User: The target is a DUF3368 domain-containing protein from Thermoanaerobacteraceae: MRKVVANSTPLIILSNINKIKILEQLYGTIYVPFGVFEEVNFAGDFKNYDFIKIVNIKNKEAKQFFPVSLHKGEIEVMILAKEINADLCIIDDYLARKHAKNLGLTVTGTLGVLIKSTENCTMKS

The starting binder is a nanobody: QVQLQESGGGLVQAGGSLRLSCAVSGIIVSNNYMYWYRQAPGKQRELVAIIDRDGDTAYADSAKGRFTISRDNTKNTVYLQMDNLKPEDTAVYYCNANRGGSDYWGQGTQVTVSS

In silico complex, binder last:
């Protein structure tokens, strides 16, 4: 089972276009840090999606080693991804993606998720 | 019909403890994410704790290490054990569930922590 961590923006975008369930189809369980869930709770009913697992990060001390230009949610995504040895992070912000890659994390964005969903559908023909 | 009813609030001195209960009918607590929120006067409602269907928990930074969410599936009840209470924990505490796109809220229970 792939371990996938998602940031706020991909969740909001996919929900707004009624495509959030492709995350379950592609990846199964989506791990979301508590800080990210707090952000998205105002934007939609993400509580309805049982494939979204909300978790606390354990290593809060690691936050102080991240650039001040990164938002709390983005920092939590990267910390959680390291803690669970995530196979993929879904992050749209350019600076956050760049930092995640420098940490050795595998990253995609919302557009990459959508492209992957069409490839998966075509291959299952 | 889904009903959530909180109890266990009250007045307590700083450093004290309270256990909140949320009796649930119309849904099975172990089949749903269950939540505790709180709202202090003049502030927005904020998420405090989550228990998922697997029984895994997550907490706001302000609650972590002091509060424990749990459930009793035979009583269909969710709990919030609150230890080492501080005056800033003073709020109305709400139990919450979401099913089929509908939010269900309890009436709330007042917690007041005096210094």

Where does it sit?

Advisor: It covers the target's helical F34, F37 and N41, a strand carrying K53, I54 and V55, and loop residues K47, N48, D50 and N56. Numbering is sequential along each chain, with no antibody scheme. All structures and binding outcomes here are predicted rather than measured.

User: What does the binder swap Y33L do?

Advisor: Y33, in CDR1, hydrogen-bonds to the backbone of target I52. Leucine is predicted to be tolerated, ranking about level, so the starting design remains the incumbent, the best so far. L33 only grazes target N48, suggesting that the hydrogen bond is dispensable.

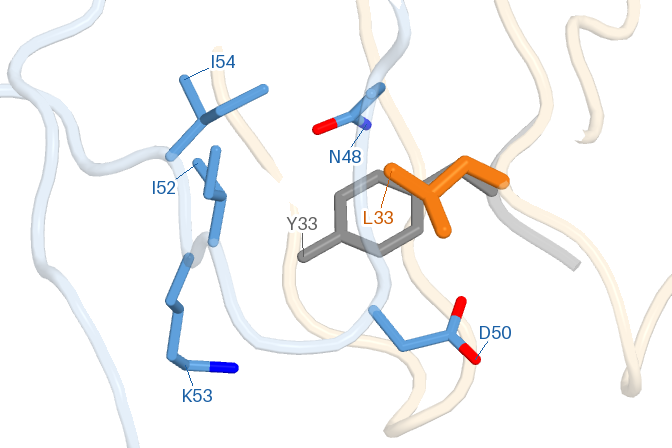
Y33L near target N48, I52 and I54, with the old side chain gray, the new one orange and target residues blue. Here and below, any dashes link polar atoms that lie close in one sampled model; a bond that most other predictions lack is treated as absent in the text.

User: What about D56R+A58L?

Advisor: In CDR2, D56 forms a salt bridge with target K53, while A58 rests against target F34 and V55. The pair ranks far worse and is dropped. No reliable pose emerges. Charge repulsion or crowding could be responsible, but neither swap is isolated.

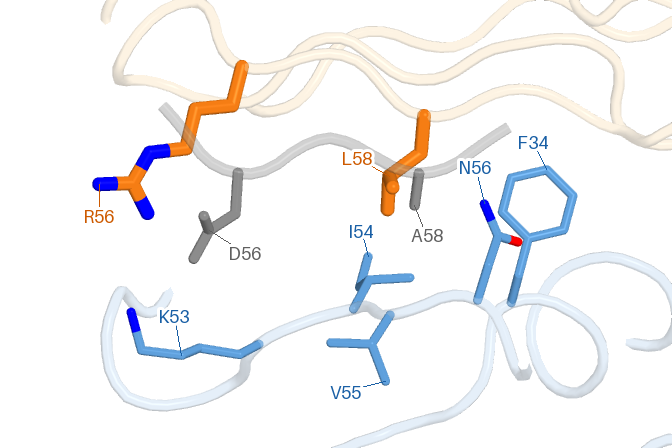
D56R+A58L beside target F34, K53 and V55.

User: And D56T alone?

Advisor: D56 both lies against target K53 and pairs with its charge. Threonine is predicted to be advantageous and joins the incumbent. It keeps the packing and hydrogen-bonds to that lysine, while binder Y33 gains a bond to the backbone of target I54. A short polar side chain apparently serves here even without a charge.

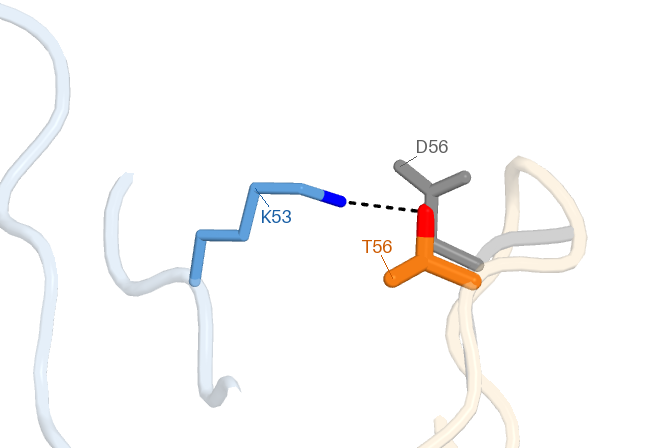
D56T beside target K53.

User: How does A58D+Y59R+N98I+G100E fare?

Advisor: A58 touches target F34 and V55, and Y59's backbone bonds to target N56. In CDR3, N98 leans on target K47 and G100 brushes target N48. This round is predicted to be severely damaging, so the incumbent stays. The variant cannot be placed confidently. Putting aspartate against a hydrophobic patch may be costly, though any of the four could contribute.

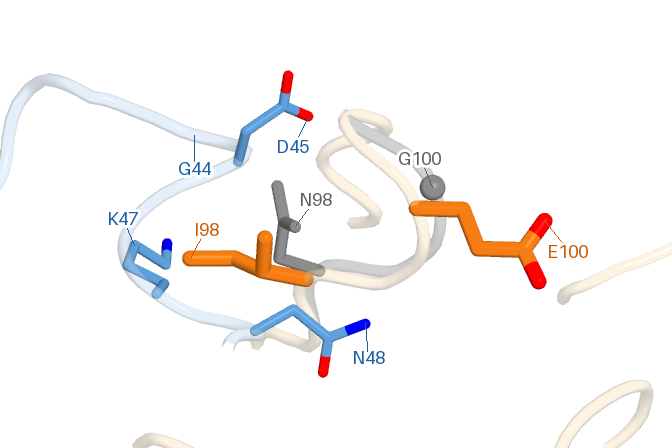
N98I+G100E, laid onto the earlier design's pose, near target D45, K47 and N48.

User: What happens with T56L?

Advisor: T56 touches and hydrogen-bonds to target K53. Leucine ranks far worse and is discarded. It scarcely reaches the lysine, and binder Y33 loses its bond to target I54. The likely problem is that a hydrocarbon side chain offers the lysine's amino group no partner.

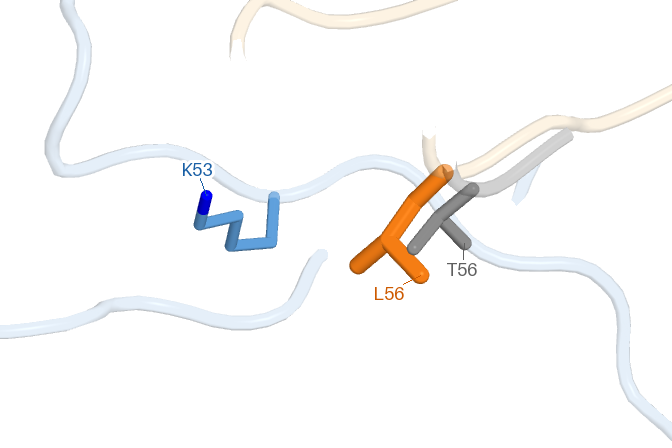
T56L next to target K53.

User: And D52T?

Advisor: D52, also in CDR2, makes a salt bridge to target K53. The swap is predicted to be highly damaging, and aspartate stays. With no dependable pose, the reason is an inference: position 52 may need the negative charge that position 56 can spare.

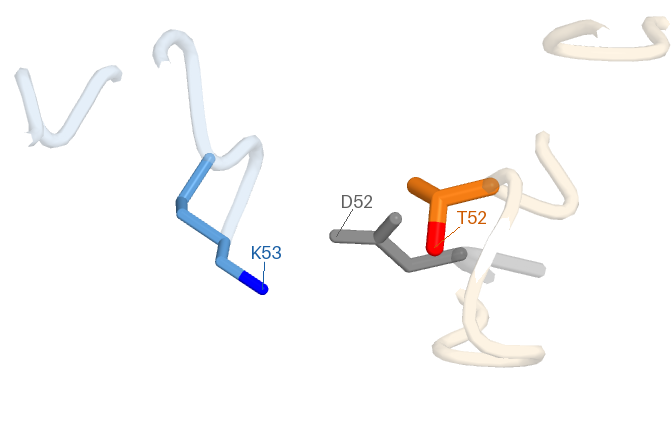
D52T with target K53.

User: What does N98Y do?

Advisor: In the incumbent, N98 rests against target K47. Tyrosine ranks better and is carried forward. It keeps that contact while also touching and hydrogen-bonding to target N48. Fuller engagement of this target loop probably helps, though that need not require a ring.

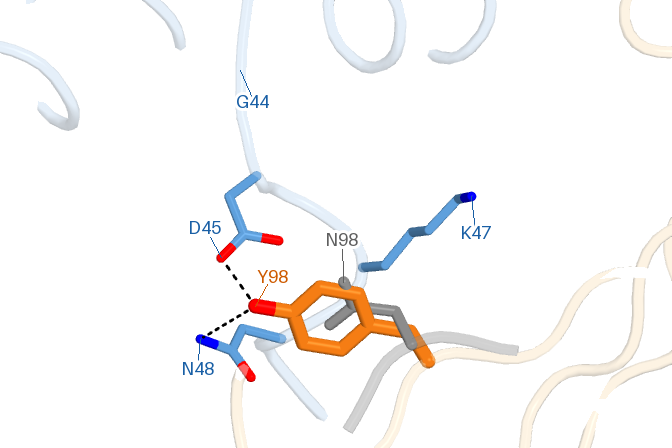
N98Y near target D45, K47 and N48.

User: How about R53K?

Advisor: Binder R53, in CDR2, lies against target D50, forms a salt bridge with it and hydrogen-bonds to its backbone. Lysine ranks worse, leaving the incumbent unchanged. It makes only glancing contact with D50, and binder Y33 loses its bond to target I54. In this background, arginine's broader hydrogen-bonding group may steady both contacts.

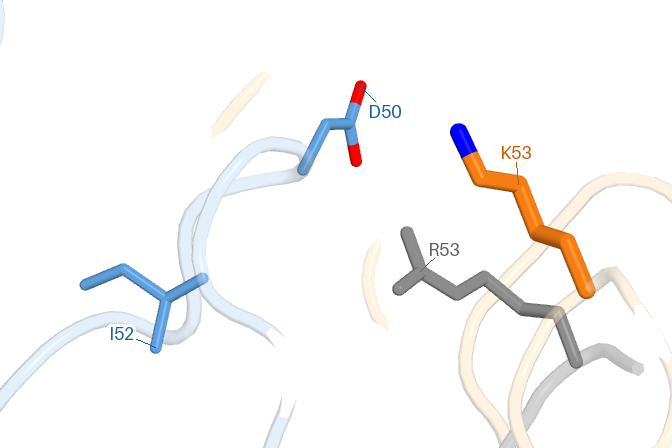
R53K near target D50 and I52.

User: What comes of Y33T+R53K+T56D+R99F?

Advisor: Y33 bonds to the target backbone at I52 and I54, R53 holds target D50, and T56 bonds to target K53. R99, in CDR3, has no lasting contact. Together the swaps are predicted to be advantageous, and all four enter the incumbent.

Binder K53 now forms a salt bridge with target D50, and binder D56 with target K53. Neither T33 nor F99 touches the target consistently. The contacts do not explain the gain, but since lysine at 53 and aspartate at 56 each rank lower in single comparisons, their effects seem to depend on their neighbours.

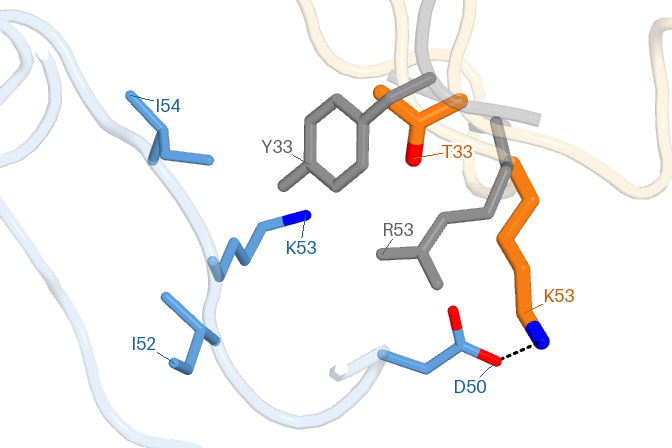
Y33T+R53K near target D50, I52, K53 and I54.

User: And D52L+A58W?

Advisor: D52 pairs with target K53, and A58 sits against target F34. This variant ranks far worse and is set aside. Its placement is uncertain. Lost charge and added bulk are both plausible causes, although position 58 again changes only in company.

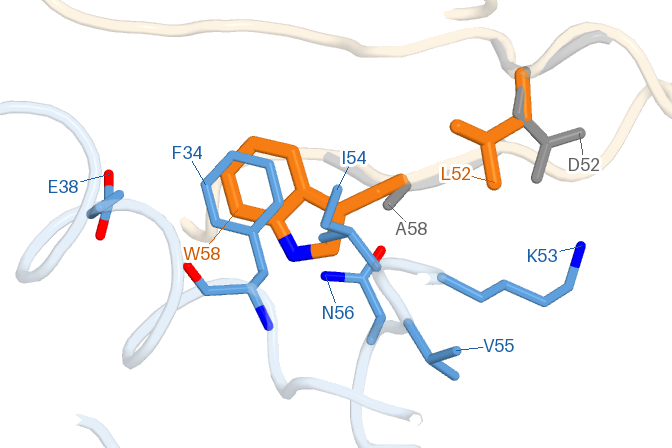
D52L+A58W, laid onto the earlier design's pose, near target F34, K53 and V55.

User: What about Y35L+I50M+Y59W+N96Q?

Advisor: Y35 in CDR1 contacts target F37 and K47, and I50 in CDR2 contacts target F34, F37 and I54. Y59's backbone bonds to target N56, and N96 in CDR3 bonds to target K47. The combination is predicted to be strongly damaging and is not kept.

M50 and W59 preserve their predecessors' contacts. However, L35 loses target K47, Q96 hardly reaches it, and the binder's framework Y37 no longer hydrogen-bonds to it. Disruption around that lysine is the likely cause, with no single swap identifiable as the culprit.

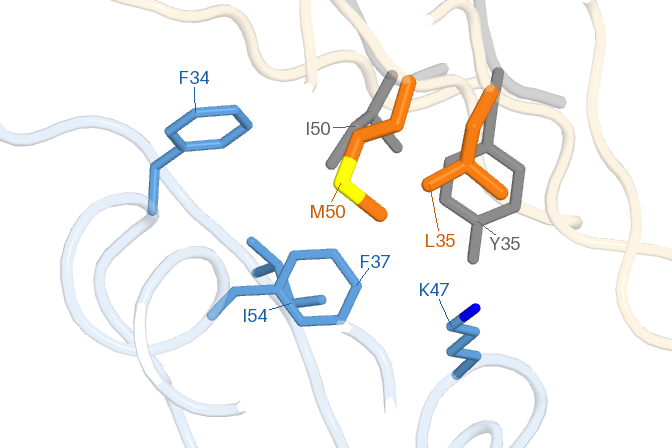
Y35L+I50M among target F34, F37, K47 and I54.

User: How does Y59V+Y98G do?

Advisor: Y59 bonds through its backbone to target N56, while Y98 lies against target K47 and N48. The pair ranks better and becomes the incumbent. V59 keeps the backbone bond. G98 makes little contact, but the backbones of binder F99 and G100 now bond to target N48. Binder Y37 gains packing against target N41, while binder I50 loses target F37. Glycine may let CDR3 settle closer, though the valine could also contribute.

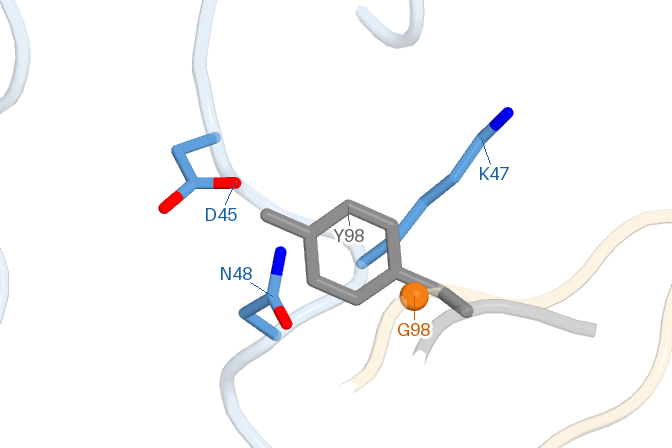
Y98G near target D45, K47 and N48.

User: What does N96D do?

Advisor: N96 hydrogen-bonds to target K47. Aspartate ranks far worse, so asparagine remains. D96 does form a salt bridge with that lysine, so the contacts leave the drop unexplained. Perhaps another charge is costly to desolvate where binder D103 already pairs with the same lysine.

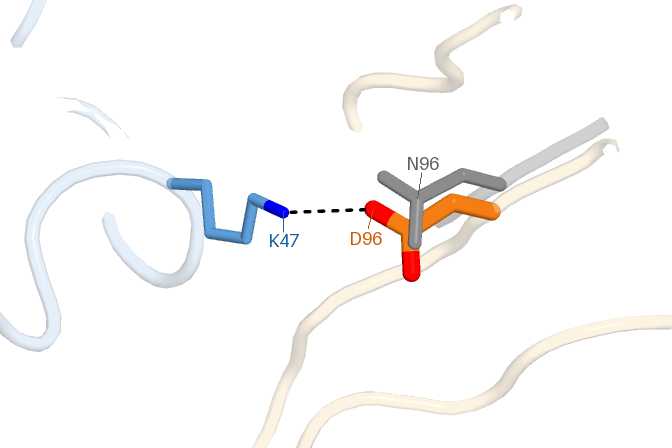
N96D beside target K47.

User: And V59E?

Advisor: V59 makes a backbone hydrogen bond to target N56. Glutamate is predicted to be tolerated, with no clear change, and the incumbent keeps valine. The bond persists, presumably because it depends little on the side chain.

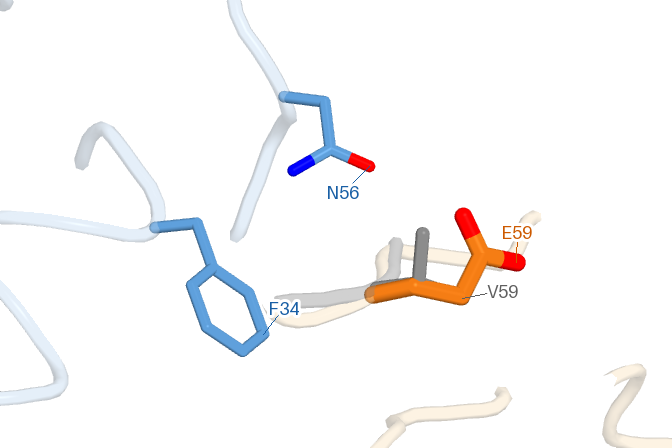
V59E near target F34 and N56.

User: What about F99Y?

Advisor: F99 bonds to target N48 through its backbone. With tyrosine the design ranks worse, so phenylalanine stays. Y99 makes the same bond, and the contacts offer no explanation.

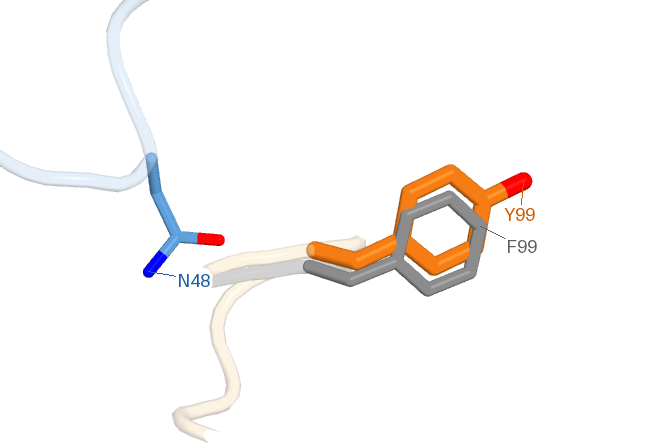
F99Y beside target N48.

User: How does G100S fare?

Advisor: G100 also has a backbone bond to target N48. Serine is predicted to be damaging and is not adopted. It loses the bond and merely brushes N48, possibly because the loop needs a conformation that comes more easily to glycine.

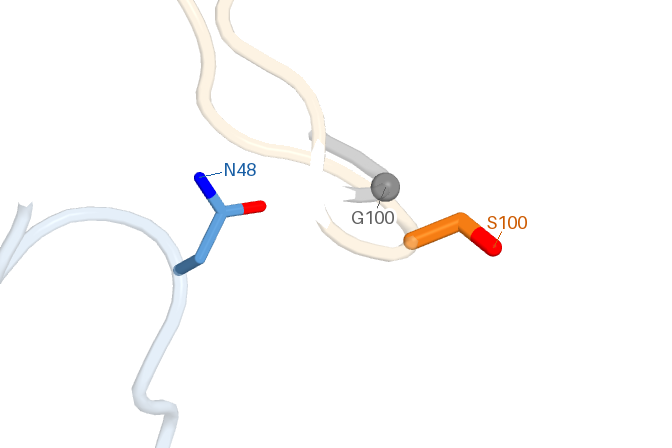
G100S next to target N48.

User: Which design ranks best overall?

Advisor: The one carrying Y33T+R53K+Y59V+N98G+R99F, with position 56 back at aspartate. It ranks far better than the start and has a confidently predicted interface.

Its sequence is: QVQLQESGGGLVQAGGSLRLSCAVSGIIVSNNTMYWYRQAPGKQRELVAIIDKDGDTAVADSAKGRFTISRDNTKNTVYLQMDNLKPEDTAVYYCNAGFGGSDYWGQGTQVTVSS

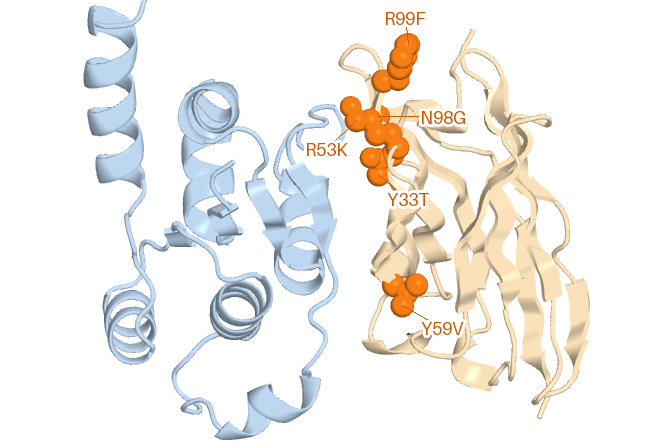
The whole final complex, with the target pale blue, the binder pale orange and side chains that differ from the start as orange spheres.

User: What does this target want from a binder?

Advisor: The predictions favor a hydrophobic patch flanked by polar partners for the target's lysines. Binder L47, I50, A58 and A60 cover target F34, while Y35 and L47 meet target F37, and Y37 and W105 meet target F42. Target K53 takes the binder's acidic D52, D54 and D56, with threonine also suitable at 56. Target K47 takes binder Y35, Y37, D103 and a neutral N96.

Elsewhere, a basic residue at binder 53 pairs with target D50, and binder D61 with target K60 and K63. The CDR3 backbone from 99 to 102 bonds to target N48, with phenylalanine favored at 99 and glycine at 100, and glycine at 98 possibly helping. Binder positions 33 and 59 are more permissive.

The predictions argue against removing the acid at binder 52, putting leucine at 56, adding a negative charge at 96 or disturbing the residues around target K47. Bulk or charge at binder 58 also looks risky, though that evidence comes only from combined swaps.